Biochemist: The target is a LexA repressor DNA-binding domain-containing protein from Bacillales.

Target sequence: MQIRSLQMRMEHTEQEIYEQIVKYMRKHHKAPTMRELSRLCTSVSSTSTIKAYLDRLKQKGMLHYEPKTPRSISLLKELPQAK

Starting binder: HHEAEAEREEIMMRLARLMLREIIRELMALRAAGREGSERYRQLVQQAIEAIEYLIRAEARARARQQ

Structural biologist: All structures and binding outcomes here are predictions, with no measurements behind them.

Biochemist: The first step combines R14Y, L15M and E26F in the binder's first helix. R14 and E26 form salt bridges with the target's D55 and R9, and L15 rests against its M10, A52 and Y53. Is this predicted to be the better binder?

Structural biologist: No, it is predicted worse, so the parent sequence stays. M15 keeps the leucine's partners and adds target R56, but Y14 finds no lasting contact, F26 moves to target S43 and V44, and the binder shifts. Losing both salt bridges may be the cost.

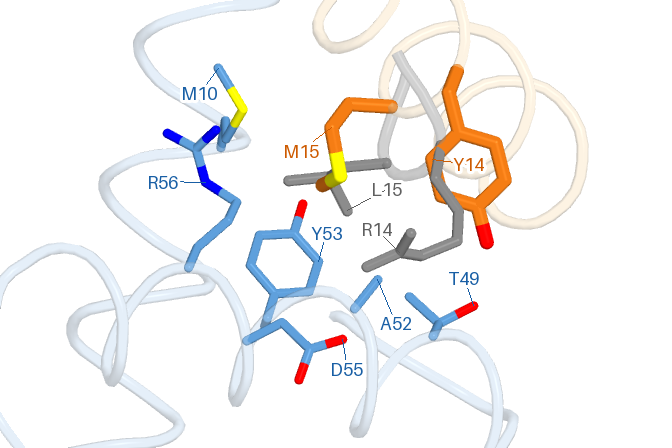
Binder L15M and R14Y near target M10, Y53 and D55, with old side chains gray, new ones orange and target residues blue. Only one of the repeated predictions is pictured each time, with dashes for its possible hydrogen bonds; the text follows the consensus of the predictions, so the two can differ.

Biochemist: Binder M19 lies against target L6, R9 and M10, E22 hydrogen-bonds to target T49, and E50, in the second helix, bonds to the backbone of target S5 and L6. Would M19F, E22N and E50R hurt binding?

Structural biologist: Yes, they are predicted to hurt badly, and the model cannot place the binder reliably. Arginine may be a poor substitute for a carboxylate that accepts backbone hydrogen bonds, but any of the three could be responsible.

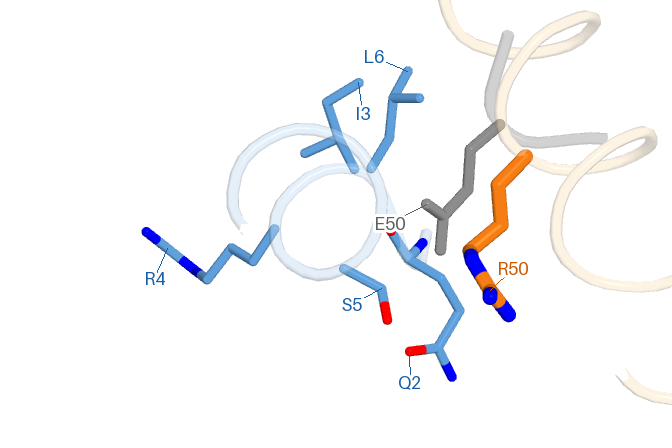
Binder E50R beside target I3, R4, S5 and L6.

Biochemist: Consider Q47Y. This second-helix glutamine hydrogen-bonds to target S5 and R9 and touches L6. Does the substitution raise, lower or preserve binding?

Structural biologist: It lowers predicted binding sharply. Tyrosine touches the same residues without the hydrogen bonds, and binder E26 loses its salt bridge to target R9. Glutamine's amide can both donate and accept, which probably suits this polar spot.

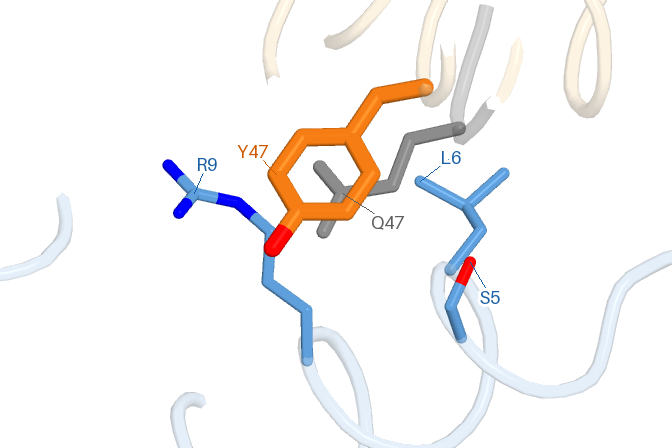
Binder Q47Y with target S5, L6 and R9.

Biochemist: What would you expect from M19H alone, replacing the methionine against target L6, R9 and M10?

Structural biologist: Expect roughly unchanged binding, so it is not kept. Histidine retains only M10 of those partners but hydrogen-bonds to target Y53, while binder E22 gains a salt bridge to target R9. The polar gains may offset the lost packing.

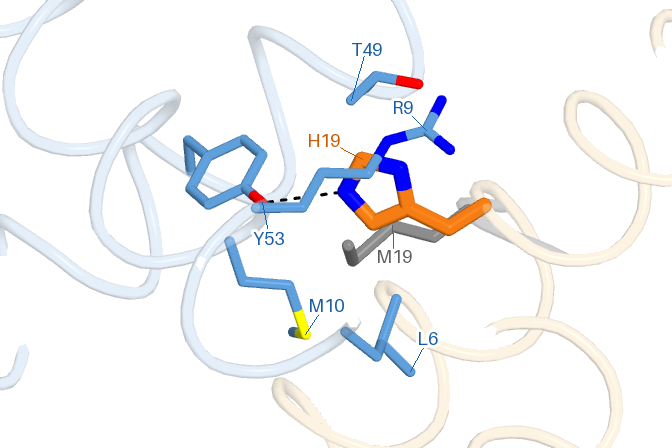
Binder M19H among target L6, R9, M10 and Y53.

Biochemist: Binder L18 touches target S48 from the middle of the first helix. What verdict would you give L18P?

Structural biologist: Very unfavourable; predicted binding goes far down. Proline only grazes target T49, and binder E22 loses its hydrogen bond there. Lacking a backbone NH, proline probably distorts the helix.

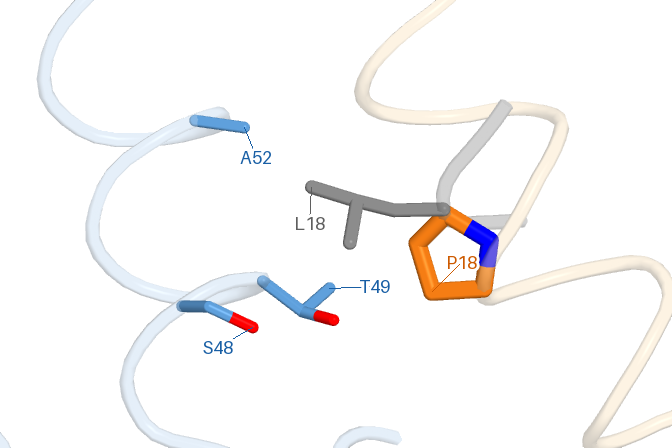
Binder L18P near target S48, T49 and A52.

Biochemist: Next come I11N, E26W and R40Y. Binder I11 nestles against target D55, R56 and Q59, E26 pairs with target R9, and R40 sits near that same positive charge. Where does this variant land relative to the parent sequence?

Structural biologist: Far below it, by prediction. N11 just brushes Q59, and both aromatics scarcely reach R9. Any relief of charge repulsion seems outweighed by the lost packing and salt bridge.

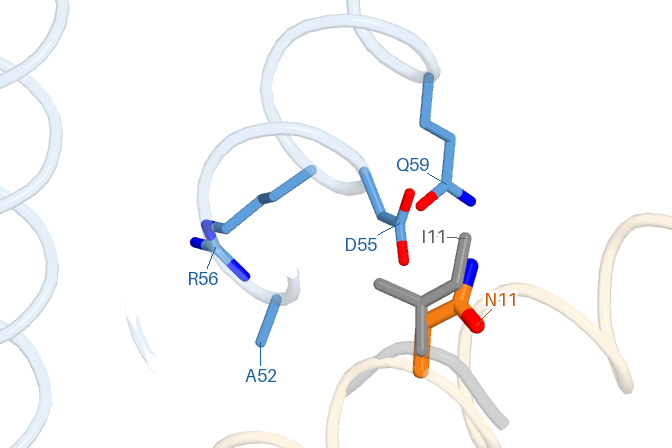
Binder I11N facing target D55, R56 and Q59.

Biochemist: I11V, R40A and E50Y alter that same isoleucine, the arginine near target R9, and the glutamate holding the target's S5 and L6 backbone. Is this variant predicted to bind better?

Structural biologist: No, far worse, with no dependable bound arrangement. Removing the E50 carboxylate is a plausible cause, though this step does not isolate it.

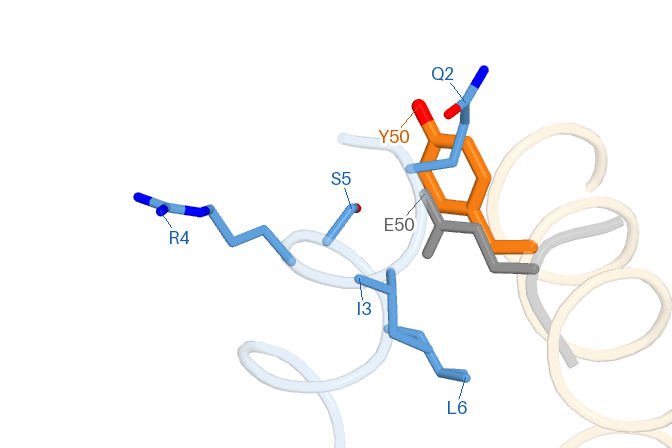
Binder E50Y beside target I3, R4, S5 and L6.

Biochemist: Would I11K, Q47S and E50S hurt? They replace the binder's contact with target D55, R56 and Q59, and its hydrogen-bonding pair around target S5.

Structural biologist: Yes, the predicted damage is large. K11 settles on nothing, S47 hardly reaches the target, and S50 holds only target L6, still bonding to its backbone. Binder R14 also loses its salt bridge. Serine is probably too short to reproduce the original network.

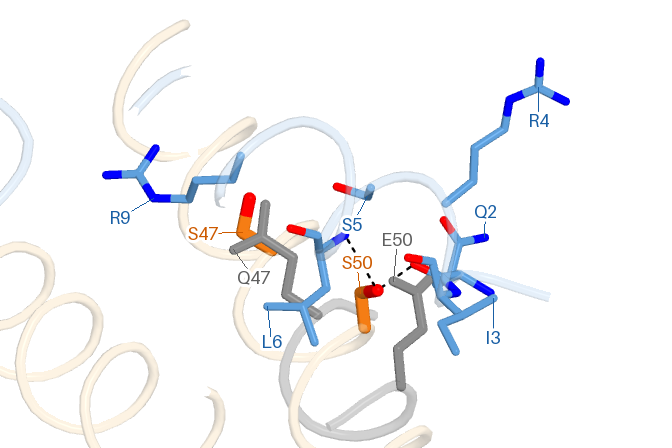
Binder E50S and Q47S near target S5, L6 and R9.

Biochemist: Consider I11M, L15F and E50K. Binder I11 and L15 cover the target helix running from A52 to Q59, and E50 holds the backbone at target S5 and L6. Is binding raised, lowered or preserved?

Structural biologist: Greatly lowered in the prediction, which yields no trustworthy complex. Lysine cannot accept the hydrogen bonds glutamate can, and phenylalanine might crowd the interface, but neither is tested alone.

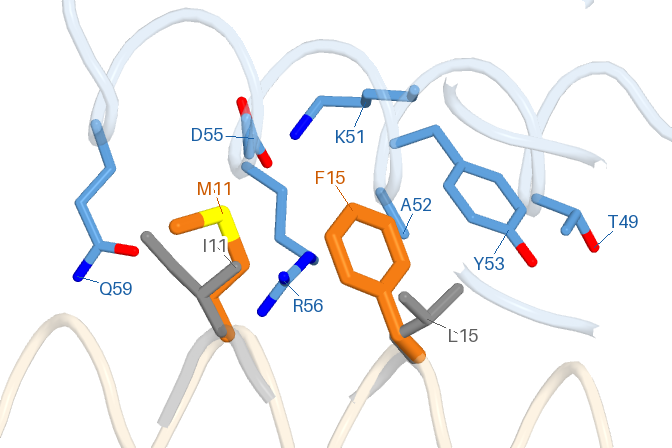
Binder L15F and I11M laid onto the parent sequence's pose, near target A52, Y53, D55, R56 and Q59.

Biochemist: What would you expect from I11A alone, trimming the side chain that meets target D55, R56 and Q59?

Structural biologist: Weaker binding, likely. Alanine makes no persistent contact, and binder R14 loses its salt bridge to D55. A methyl group seems too small to hold this end of the helix against the target.

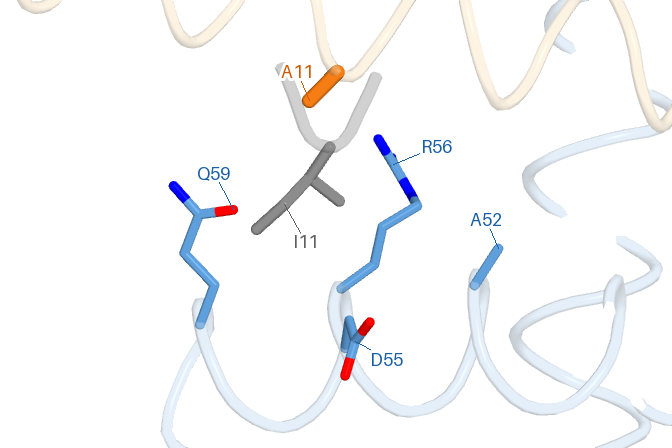
Binder I11A facing target D55, R56 and Q59.

Biochemist: What is your verdict on R8K, R14M and E22Y? Binder R8 leans on target Q59, R14 pairs with target D55, and E22 bonds to target T49.

Structural biologist: Strongly unfavourable; predicted binding falls, and the binder's placement becomes uncertain. A bulky ring may fit poorly beside T49, but there are no reliable contacts to settle the cause.

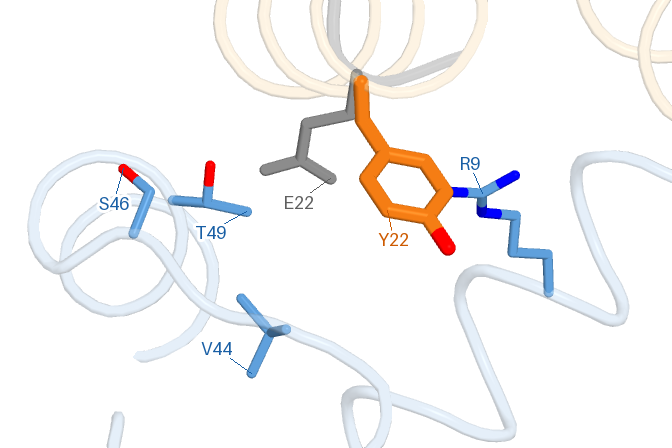
Binder E22Y laid onto the parent sequence's pose, near target R9, S46 and T49.

Biochemist: E22D shortens the binder side chain that touches and hydrogen-bonds to target T49. Where does it land?

Structural biologist: Above the parent sequence in predicted binding, so D22 is carried forward. Aspartate keeps the hydrogen bond. With one fewer methylene, it may give up less flexibility on binding, though the contacts themselves show no clear gain.

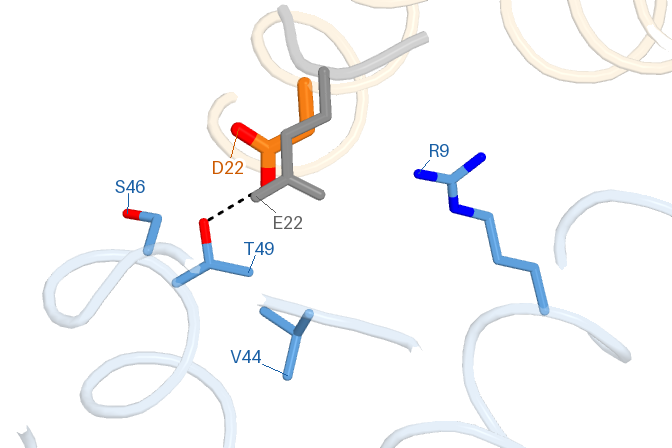
Binder E22D near target R9, S46 and T49.

Biochemist: Binder A51, in the second helix, sits against target L6. Is A51L predicted to be the better binder?

Structural biologist: No, it is predicted far worse, and no convincing docked position emerges. The space beside L6 probably suits a methyl group better than a large branched side chain.

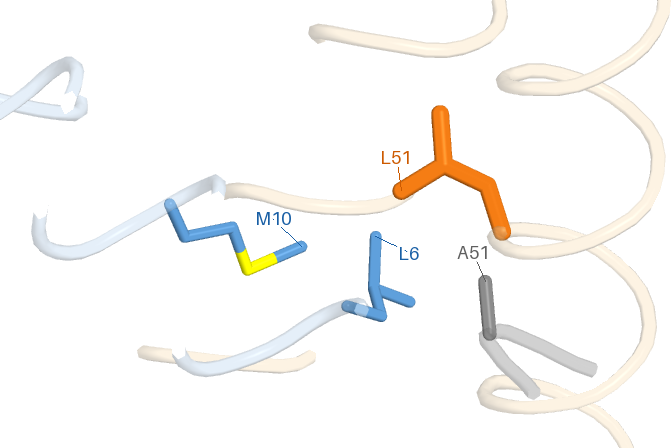
Binder A51L beside target L6 and M10.

Biochemist: Would I11V, R14G and L18A hurt? In the parent sequence, I11 meets target D55, R56 and Q59, R14 pairs with D55, and L18 touches target S48 and T49.

Structural biologist: No, they should actually help, and all three join the parent sequence. V11 keeps the isoleucine's partners, A18 still touches T49, and G14 skims target A52. Binder L15 gains target R56 and binder M19 gains target Y53, although the R14 and E26 salt bridges disappear. Smaller side chains may let the helix settle closer, but no single substitution can take the credit.

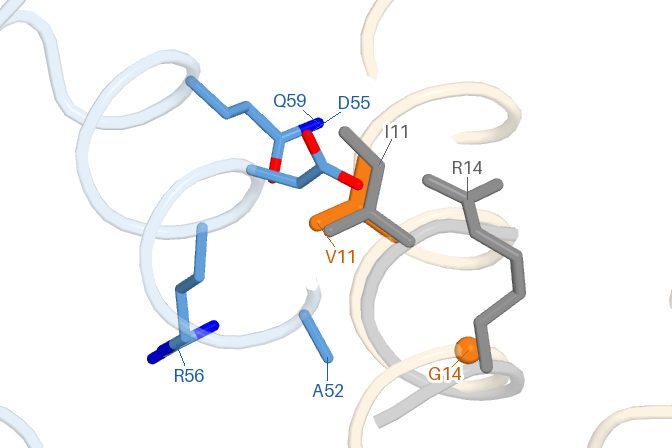
Binder I11V and R14G facing target A52, D55, R56 and Q59.

Biochemist: Consider E7R, at a binder position that only grazes target Q59. Does it raise, lower or preserve binding?

Structural biologist: It preserves predicted binding and is not kept. Arginine grazes Q59 too, so this site is probably too peripheral for its charge to matter.

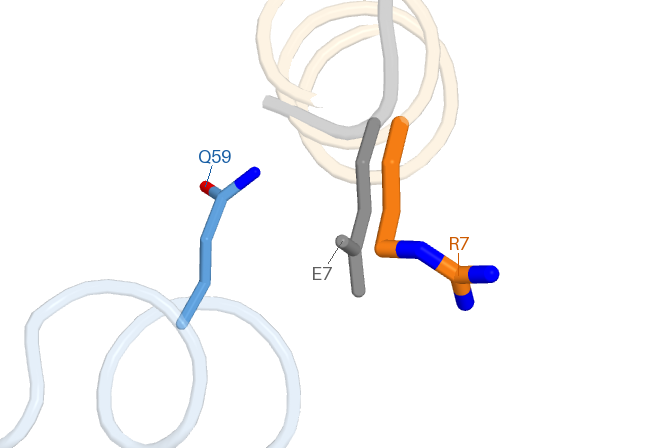
Binder E7R near target Q59.

Biochemist: Binder R57, in the second helix, has no lasting contact with the target. What would you expect from R57L?

Structural biologist: Expect weaker binding. Leucine makes no lasting contact either, yet binder M19 loses target R9 and Y53, and binder I23 loses R9, while other contacts form. The effect appears indirect, and the contacts do not explain it well.

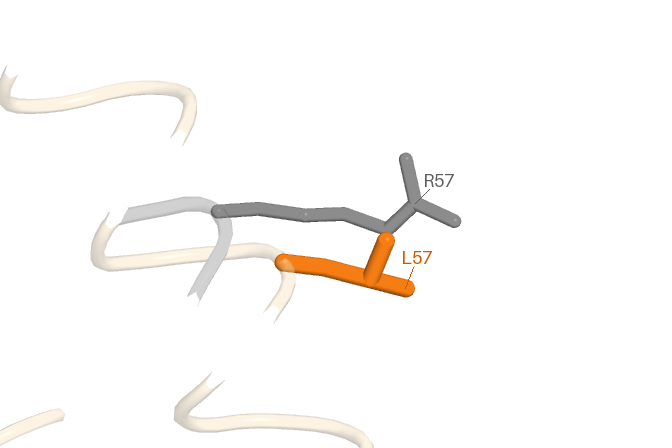
Binder R57L, with no target residue close enough to be drawn.

Biochemist: What verdict would you give M12E, Q47Y and A51L? Binder M12 lies against target M10 and R56, Q47 bonds to target S5 and R9, and A51 touches target L6.

Structural biologist: Very unfavourable; predicted binding drops steeply. E12 scarcely meets R56, Y47 retains only R9, without a hydrogen bond, and L51 touches L6 while binder M19 loses it. Q47Y and A51L were each harmful alone, so M12E cannot be judged.

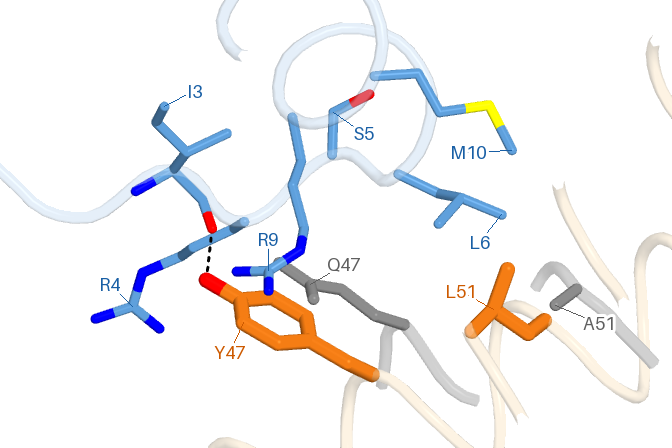
Binder Q47Y and A51L near target S5, L6, R9 and M10.

Biochemist: Where does Q47Y alone land on the current parent sequence, where the glutamine still bonds to target S5 and R9?

Structural biologist: Far below it, the prediction says. Tyrosine again touches S5, L6 and R9 without bonding, and binder E50 loses its hydrogen bond to the S5 backbone. The repeat suggests that contact alone cannot replace the amide.

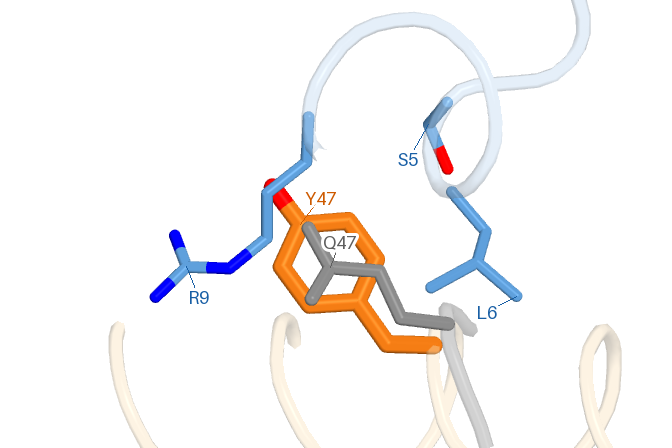
Binder Q47Y with target S5, L6 and R9.

Biochemist: Now take E36T, Q47L and A51T. Binder E36 is in a loop with no regular target contact, Q47 bonds to target S5 and R9, and A51 touches target L6. Is this predicted to be better?

Structural biologist: No, much worse. T36 stays out of contact, L47 touches L6 and R9 without hydrogen bonds, T51 hardly meets L6, and the binder shifts. That fits a need for glutamine at 47, though A51T may contribute.

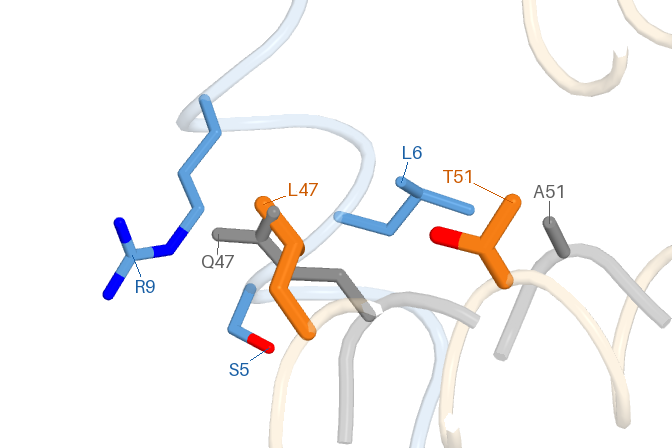
Binder Q47L and A51T near target S5, L6 and R9.

Biochemist: Which design comes out best overall?

Structural biologist: The one carrying I11V, R14G, L18A and E22D. It is predicted to bind better than the start, with a confidently modelled interface.

Final binder: HHEAEAEREEVMMGLARAMLRDIIRELMALRAAGREGSERYRQLVQQAIEAIEYLIRAEARARARQQ

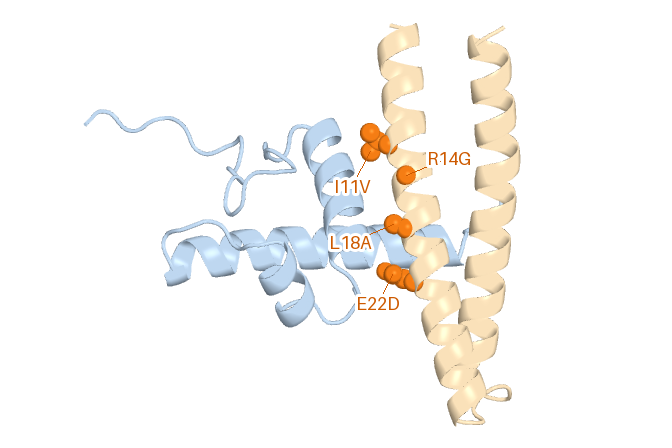
The whole final complex, with the target pale blue, the binder pale orange and side chains that differ from the start as orange spheres.

Biochemist: What does this target want from a binder?

Structural biologist: The predictions favor a hydrophobic stripe on the binder's first helix: valine or isoleucine at 11 against target D55, R56 and Q59, with M12, L15 and M19 covering target M10 and its neighbours, including Y53. Histidine is tolerated at 19. They favor aspartate at 22 for target T49, and small residues at 14 and 18, at least together with V11. The R14 and E26 salt bridges appear dispensable in that setting.

On the second helix, they favor glutamine at 47 for target S5 and R9, and alanine at 51 beside target L6. Glutamate at 50 seems worth keeping for the target's backbone, although it was only ever replaced alongside other substitutions. The changes to avoid, by these predictions, are alanine at 11, proline at 18, tyrosine at 47, and leucine at 51 or 57.